Interviewer: The site on the ribosomal silencing factor RsfS features a tryptophan in a loop, and a helical minibinder lies against it.

The target is: MEDTARTDALAVARLLEEHRGEDVVVLDVGEAAGWTDYFVIATLASSVRRRGVLRAVGAYLEARDIPRLNPHRLQPEGEGWILLDCGRMVIHLMDPEARAFYELEKLWFRSQALYSSNSSRSSSSSSS

The starting binder is: SLLEEMERVFRENMEEIVDMDPKEVKRLVEEKLGMEIDEREFRRNFIILLMKLLPLIREVMRRR

Computed backbone of the complex, before any changes:
Amino acid sequence: MEDTARTDALAVARLLEEHRGEDVVVLDVGEAAGWTDYFVIATLASSVRRRGVLRAVGAYLEARDIPRLNPHRLQPEGEGWILLDCGRMVIHLMDPEARAFYELEKLWFRSQALYSSNSSRSSSSSSS
Amino acid sequence: SLLEEMERVFRENMEEIVDMDPKEVKRLVEEKLGMEIDEREFRRNFIILLMKLLPLIREVMRRR
């Protein structure tokens, strides 16, 4: 297969942002996880927005022939956190409470962010 | 630890678990371990195991 998972992850991130996703992040987790390459994470405040985003993401995945590999009922938390296993990327659509509570980015802190809808400031000024 | 015991139950029962929602999974795990599990602790461990075990979930789903 072509190595296009990075392009797909970034495209999904843009779709999430277009549908009012907040704190949209793409993390390169391949080294840490070993079974997938990217997490695409977004915060969506309402279930209506999450369902609307699912339709847009679903259309993209269908056009790219990317199947969903995980069962629909086995989810992290009802409608507050939807997980889509797409093979080389895993999409997380989370409400604000789930996003803040689980701090998914910190669990994979050795990963590198490829995209962020927020400019994260990190202090790099330091004396040795 | 509780996380390790829950992981064992997940691995041993994944064929059934893939058809369940989180409430059903909690009931199964509590039954198999013979104990009640605090809701907050279950939720935390459930997320950890769900992500750790996605490769197993993929394998079970593939066989169907």

How do they meet?

Designer: Every structure and outcome here is computed, not measured. The binder's third helix runs from the target's W35 across a sheet bearing W81, L83 and H92, with the loop from L69 to P76 alongside. Binder R58 pairs with target D85, while binder D21 and E24 pair with target R73.

Interviewer: Each round mutates the best design so far, the reference. What does V18P/D19K/I47F/M51L do?

Designer: It ranks far lower, with no reliable docking. Binder D19 had hydrogen-bonded through its backbone to target R73, and I47 lay against target P76, W81 and Y102. Proline may distort the first helix, or phenylalanine crowd the interface, but the causes can't be separated.

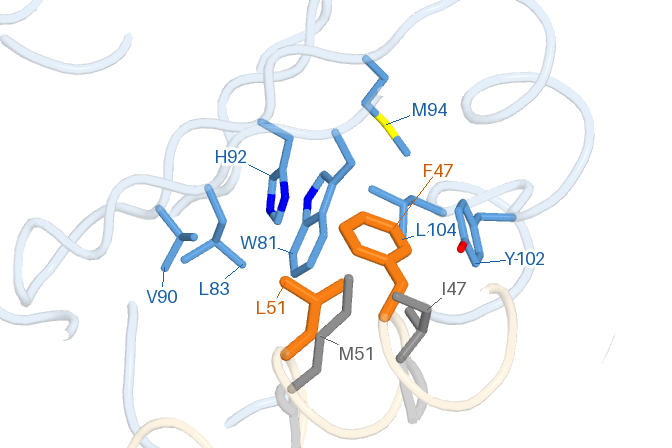
I47F and M51L near target W81, H92 and Y102, with old side chains gray, new ones orange and target residues blue. Only one of the repeated predictions is pictured each time, with dashes for its possible hydrogen bonds; the text follows the consensus of the predictions, so the two can differ.

Interviewer: And R58Y?

Designer: It is predicted to be very damaging, leaving the binder without a convincing position. Arginine forms a salt bridge with target D85 and hydrogen bonds to the backbone of target W35 and G87. Tyrosine lacks the charge and probably cannot reproduce that network.

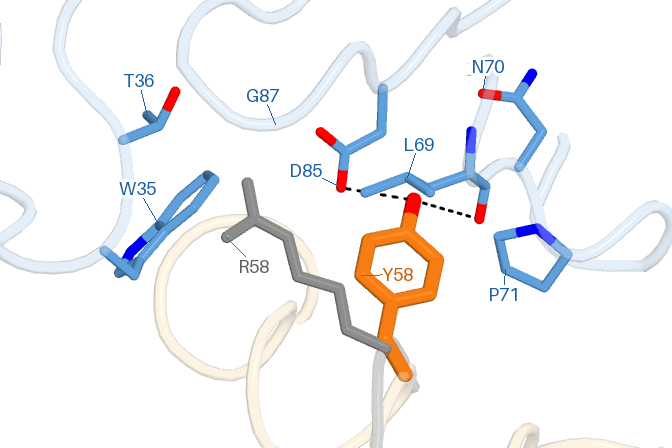
R58Y near target W35, D85 and G87.

Interviewer: What about I47G?

Designer: This is a better predicted binder and becomes the reference. Glycine only grazes target W81 and Y102, and binder R43 loses its salt bridge to target E77. However, binder L54 now reaches target V90, and R58 rests on target W35. Removing bulk seems to let the helix settle.

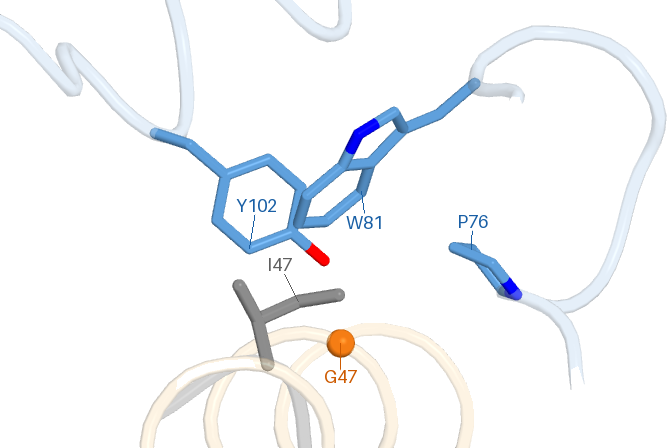
I47G beside target P76, W81 and Y102.

Interviewer: Next, F42Y/R43S/R44M/P55G?

Designer: The set ranks far lower, and its placement is uncertain. It removes binder R43 from target E77, R44 from target F101 and P55 from target W35. Any of those losses could matter.

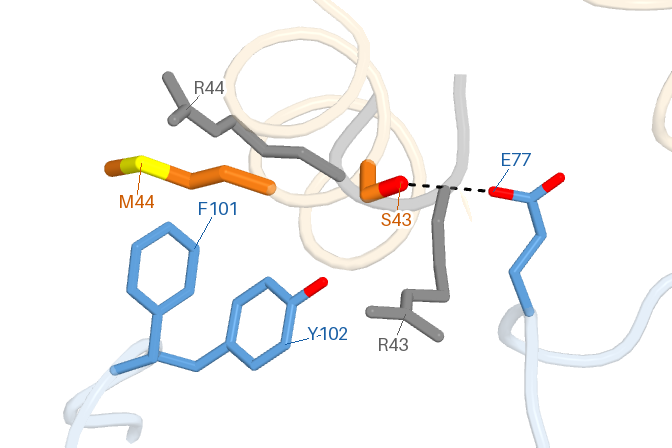
R43S and R44M near target E77, F101 and Y102.

Interviewer: How does P22V/E24K/R44F/P55K fare?

Designer: It is a much poorer predicted binder. F44 adds contact with target Y102 and K55 still touches target W35, but V22 leaves target E77 and K24 gives up the salt bridge to target R73. Putting a positive charge near that arginine plausibly contributes.

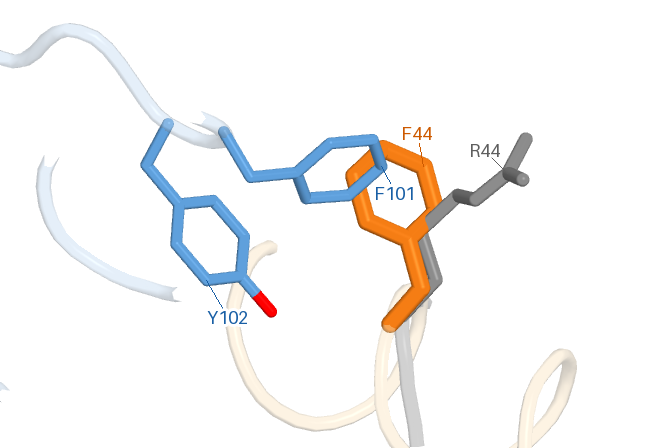
R44F beside target F101 and Y102.

Interviewer: And D21E/E39H/P55K/R58K?

Designer: They are predicted to destabilize the complex severely, and no dependable pose emerges. Lysine keeps the charge at binder position 58 but lacks arginine's broad hydrogen-bonding head for the target backbone. That is a likely cause, though not an isolated one.

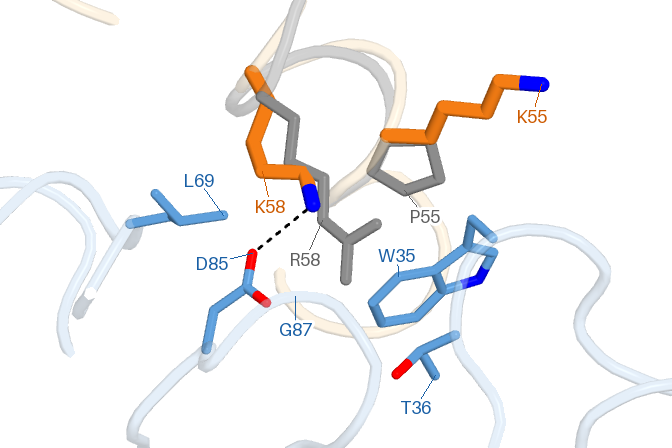
R58K and P55K near target W35, D85 and G87.

Interviewer: What happens with V18I/D21E/R44Y/G47Y?

Designer: It ranks lower. The first three keep their target partners, and Y47 reaches target P76, W81, Y102, L104 and L107. Meanwhile binder L50, M51 and L54 lose target Q75, W81 and L83, respectively. The large ring may gain its contacts by displacing the helix.

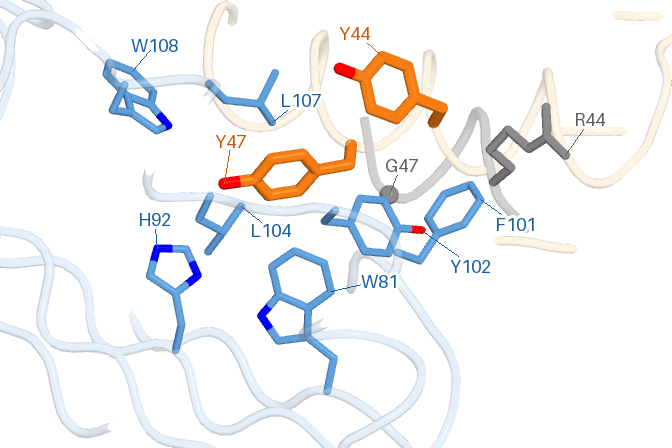
G47Y and R44Y near target W81, F101 and Y102.

Interviewer: And M51L alone?

Designer: It is predicted to be harmless, with no real gain, so the reference stands. Leucine keeps target W81 and H92 while losing F39. Either hydrophobic side chain appears adequate here.

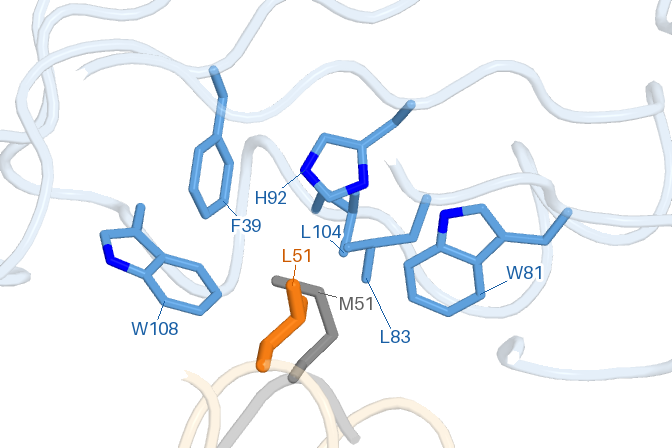
M51L among target F39, W81 and H92.

Interviewer: What about E5R/D21N/M51L?

Designer: That ranks higher, and all three carry forward. Binder position 5 has no lasting target contact, N21 gives up the salt bridge to target R73, and L51 retains only target W81. The contacts don't explain the gain. Since M51L alone is neutral, the other mutations probably contribute.

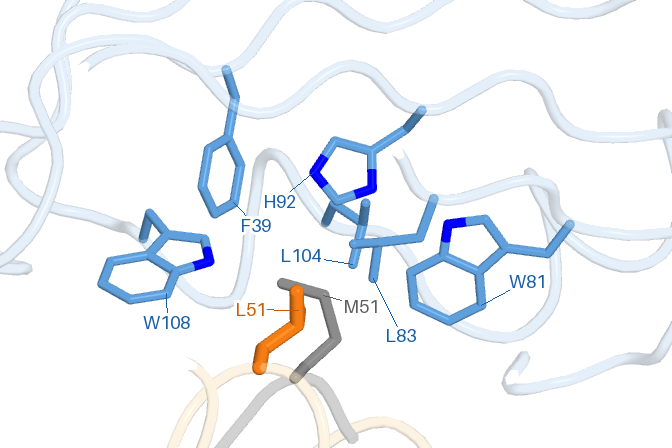
M51L near target F39, W81 and H92.

Interviewer: Next is D19E/R43H/R58E.

Designer: It is predicted to be very harmful, with no trustworthy docking. In the reference, binder R43 pairs with target E77 and E97, and R58 with target D85. Histidine is mostly uncharged, and glutamate would probably repel D85.

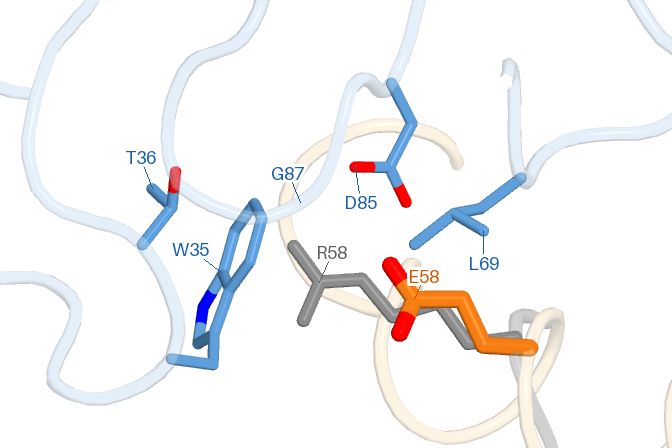
R58E near target W35, D85 and G87.

Interviewer: How about V18A/R44F/L50A?

Designer: The result is a far poorer predicted binder. Binder L50 spans target L74, Q75 and P76, whereas alanine reaches only P76. A18 makes scant contact, and F44 again adds target Y102. Uncovering the target loop may be the main cost.

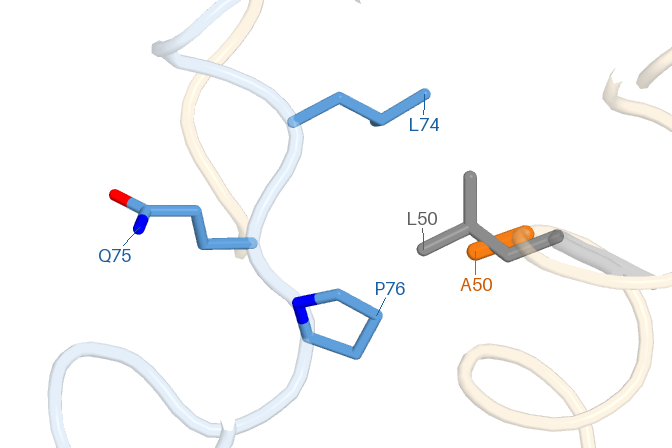
L50A beside target L74, Q75 and P76.

Interviewer: And P22E/M35R/I48P/L49I?

Designer: Together they are predicted to be advantageous, giving a new reference. Binder E22 hydrogen-bonds to the backbone of target G78, where proline only brushed the loop. P48 meets target W81 and Y102, which I48 did not, although binder L51 leaves W81. Binder positions 35 and 49 stay clear of the target. Proline may reshape the helix usefully, but no single mutation can take the credit.

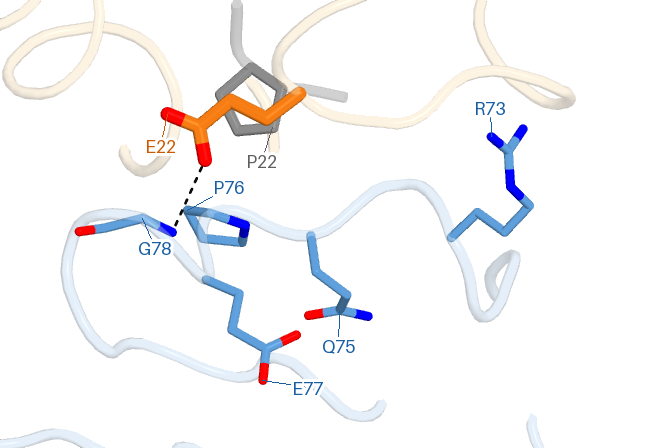
P22E near target Q75, E77 and G78.

Interviewer: What does L50V/L51F/L54M do?

Designer: It ranks far lower. F51 extends to target L83 and W108, and M54 trades target V90 for L83. But V50 keeps only a faint touch on target L74, and binder E22 loses its bond to target G78. Shortening position 50 again looks costly, though the extra bulk nearby could also be responsible.

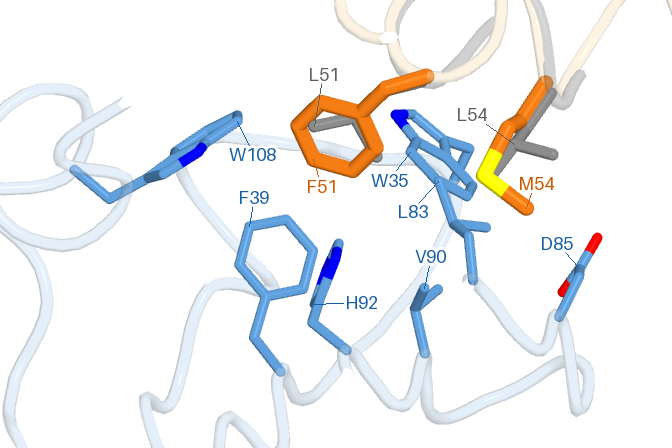
L51F and L54M near target W35, F39, L83 and H92.

Interviewer: And V18L?

Designer: It is predicted to be harmful. Both side chains rest on target P71, but binder R44 loses its backbone hydrogen bond to target Y102. The longer leucine may shift the binder's seating.

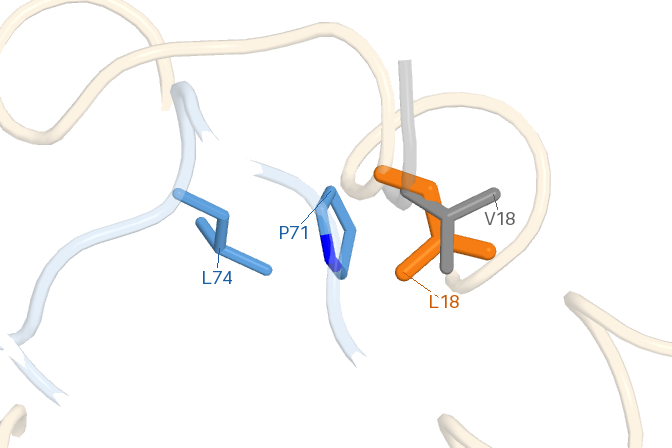
V18L beside target P71 and L74.

Interviewer: What about D19E/L54M/R58I?

Designer: This is a much poorer predicted binder, with no credible pose. Binder L54 had covered target W35, D85 and V90. Methionine is at least hydrophobic too, whereas isoleucine offers none of R58's side-chain hydrogen bonds or charge, making it the likelier culprit.

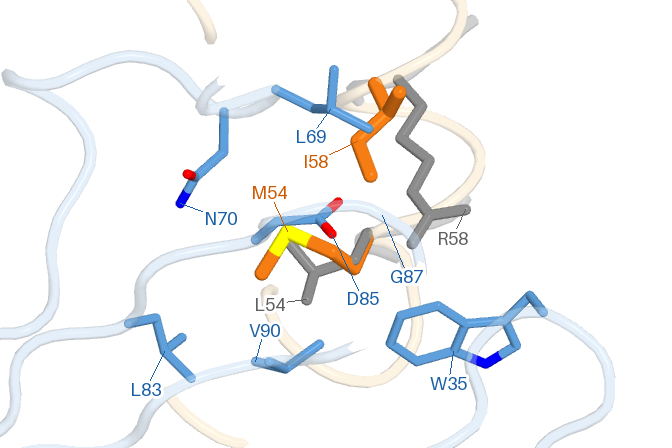
R58I and L54M, laid onto the earlier design's pose, near target W35, D85 and V90.

Interviewer: And P55M?

Designer: It is predicted to destabilize the complex greatly. Methionine touches target W35 just as proline does, so the contacts offer no explanation. Proline's rigid ring, or its effect on helix shape, may be what counts.

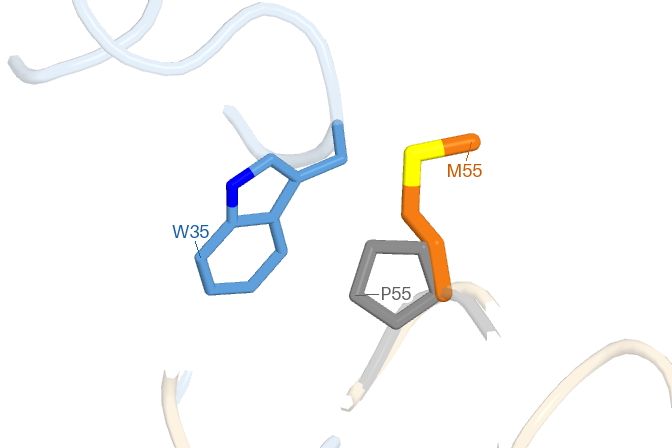
P55M beside target W35.

Interviewer: How does M20L/E24I/R44D/R58K fare?

Designer: It ranks far lower and cannot be placed with confidence. Binder E24 loses the charge that pairs with target R73, R44 no longer offers a long side chain to target F101, and lysine again replaces R58. Several useful features probably disappear at once.

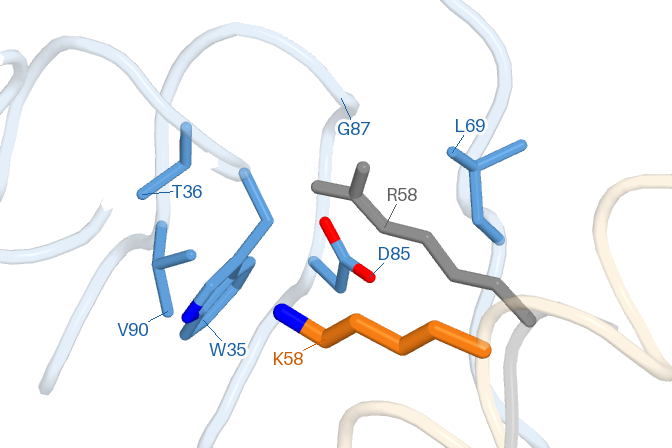
R58K, laid onto the earlier design's pose, near target W35, D85 and G87.

Interviewer: And N21W/E22Y/R44L?

Designer: They are predicted to be highly damaging, leaving the docking unresolved. Binder N21 had rested on target R73, E22 bonded to target G78, and R44 lay on target F101. Large aromatics may fit poorly beside the polar loop, though R44L could also contribute.

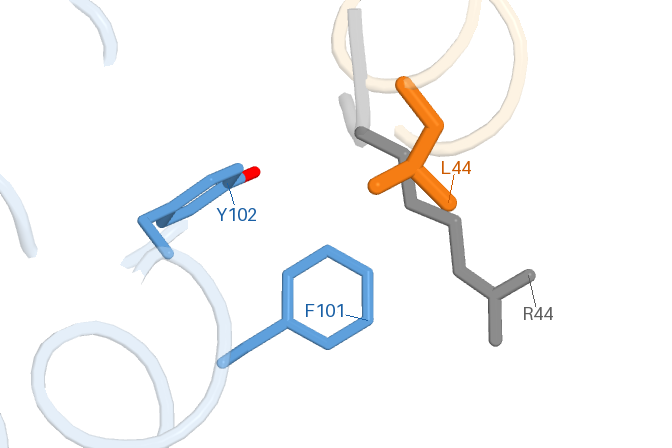
R44L, laid onto the earlier design's pose, near target F101 and Y102.

Interviewer: What about G47L?

Designer: It ranks far lower. Leucine contacts target W81, Y102 and L104, where glycine hardly touches anything. Yet binder E22 loses its bond to target G78, and R43 leaves target G78 and E79. The side chain seems to act as a wedge.

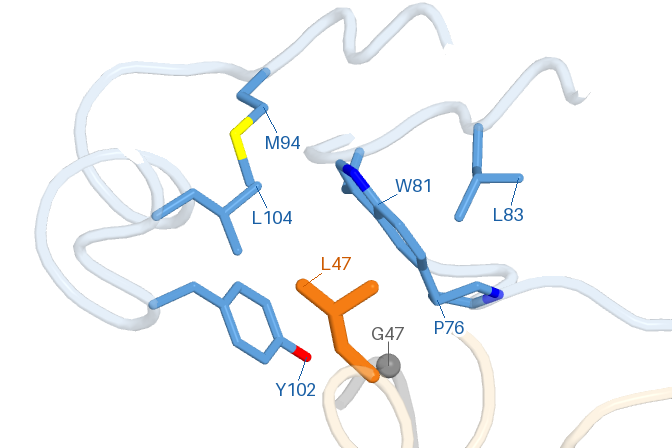
G47L near target W81, Y102 and L104.

Interviewer: Which design is best overall?

Designer: The one carrying E5R/D21N/P22E/M35R/I47G/I48P/L49I/M51L. It is a far better predicted binder than the start, with a confidently modelled interface.

Its sequence is: SLLERMERVFRENMEEIVDMNEKEVKRLVEEKLGREIDEREFRRNFGPILLKLLPLIREVMRRR

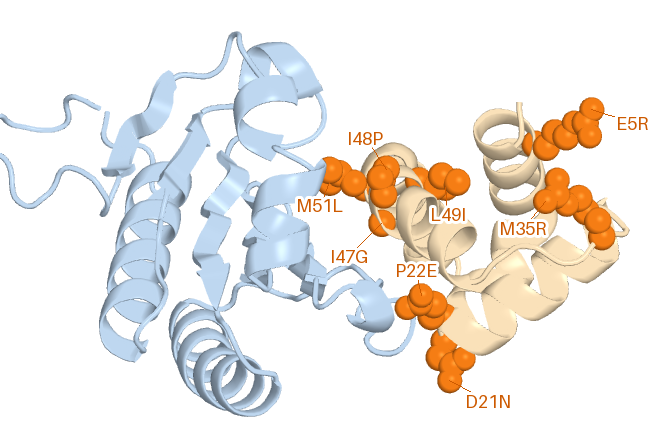
The final complex, with the target pale blue, the binder pale orange and side chains that differ from the start as orange spheres.

Interviewer: So what does this target want?

Designer: The predictions favor arginine at binder position 58, pairing with target D85 and bonding to the backbone of W35 and G87. Every variant replacing it loses its pose. They favor proline at 55 against target W35, glycine at 47 near target W81, and valine over leucine at 18 beside target P71.

The preferred hydrophobic face has F46 and L50 on the target's L74 to P76 stretch, leucine or methionine at 51 near target H92, and L54 on target W35 and V90. Evidence from combined mutations also supports binder E24 at target R73, E22 at target G78, P48 at target W81 and Y102, and R43 and R44 near target E79 and F101.

The changes to avoid are replacing R58 or P55, adding bulk at 47 and, less certainly, shortening L50. Extra local contacts repeatedly accompany poorer predictions when contacts elsewhere are lost.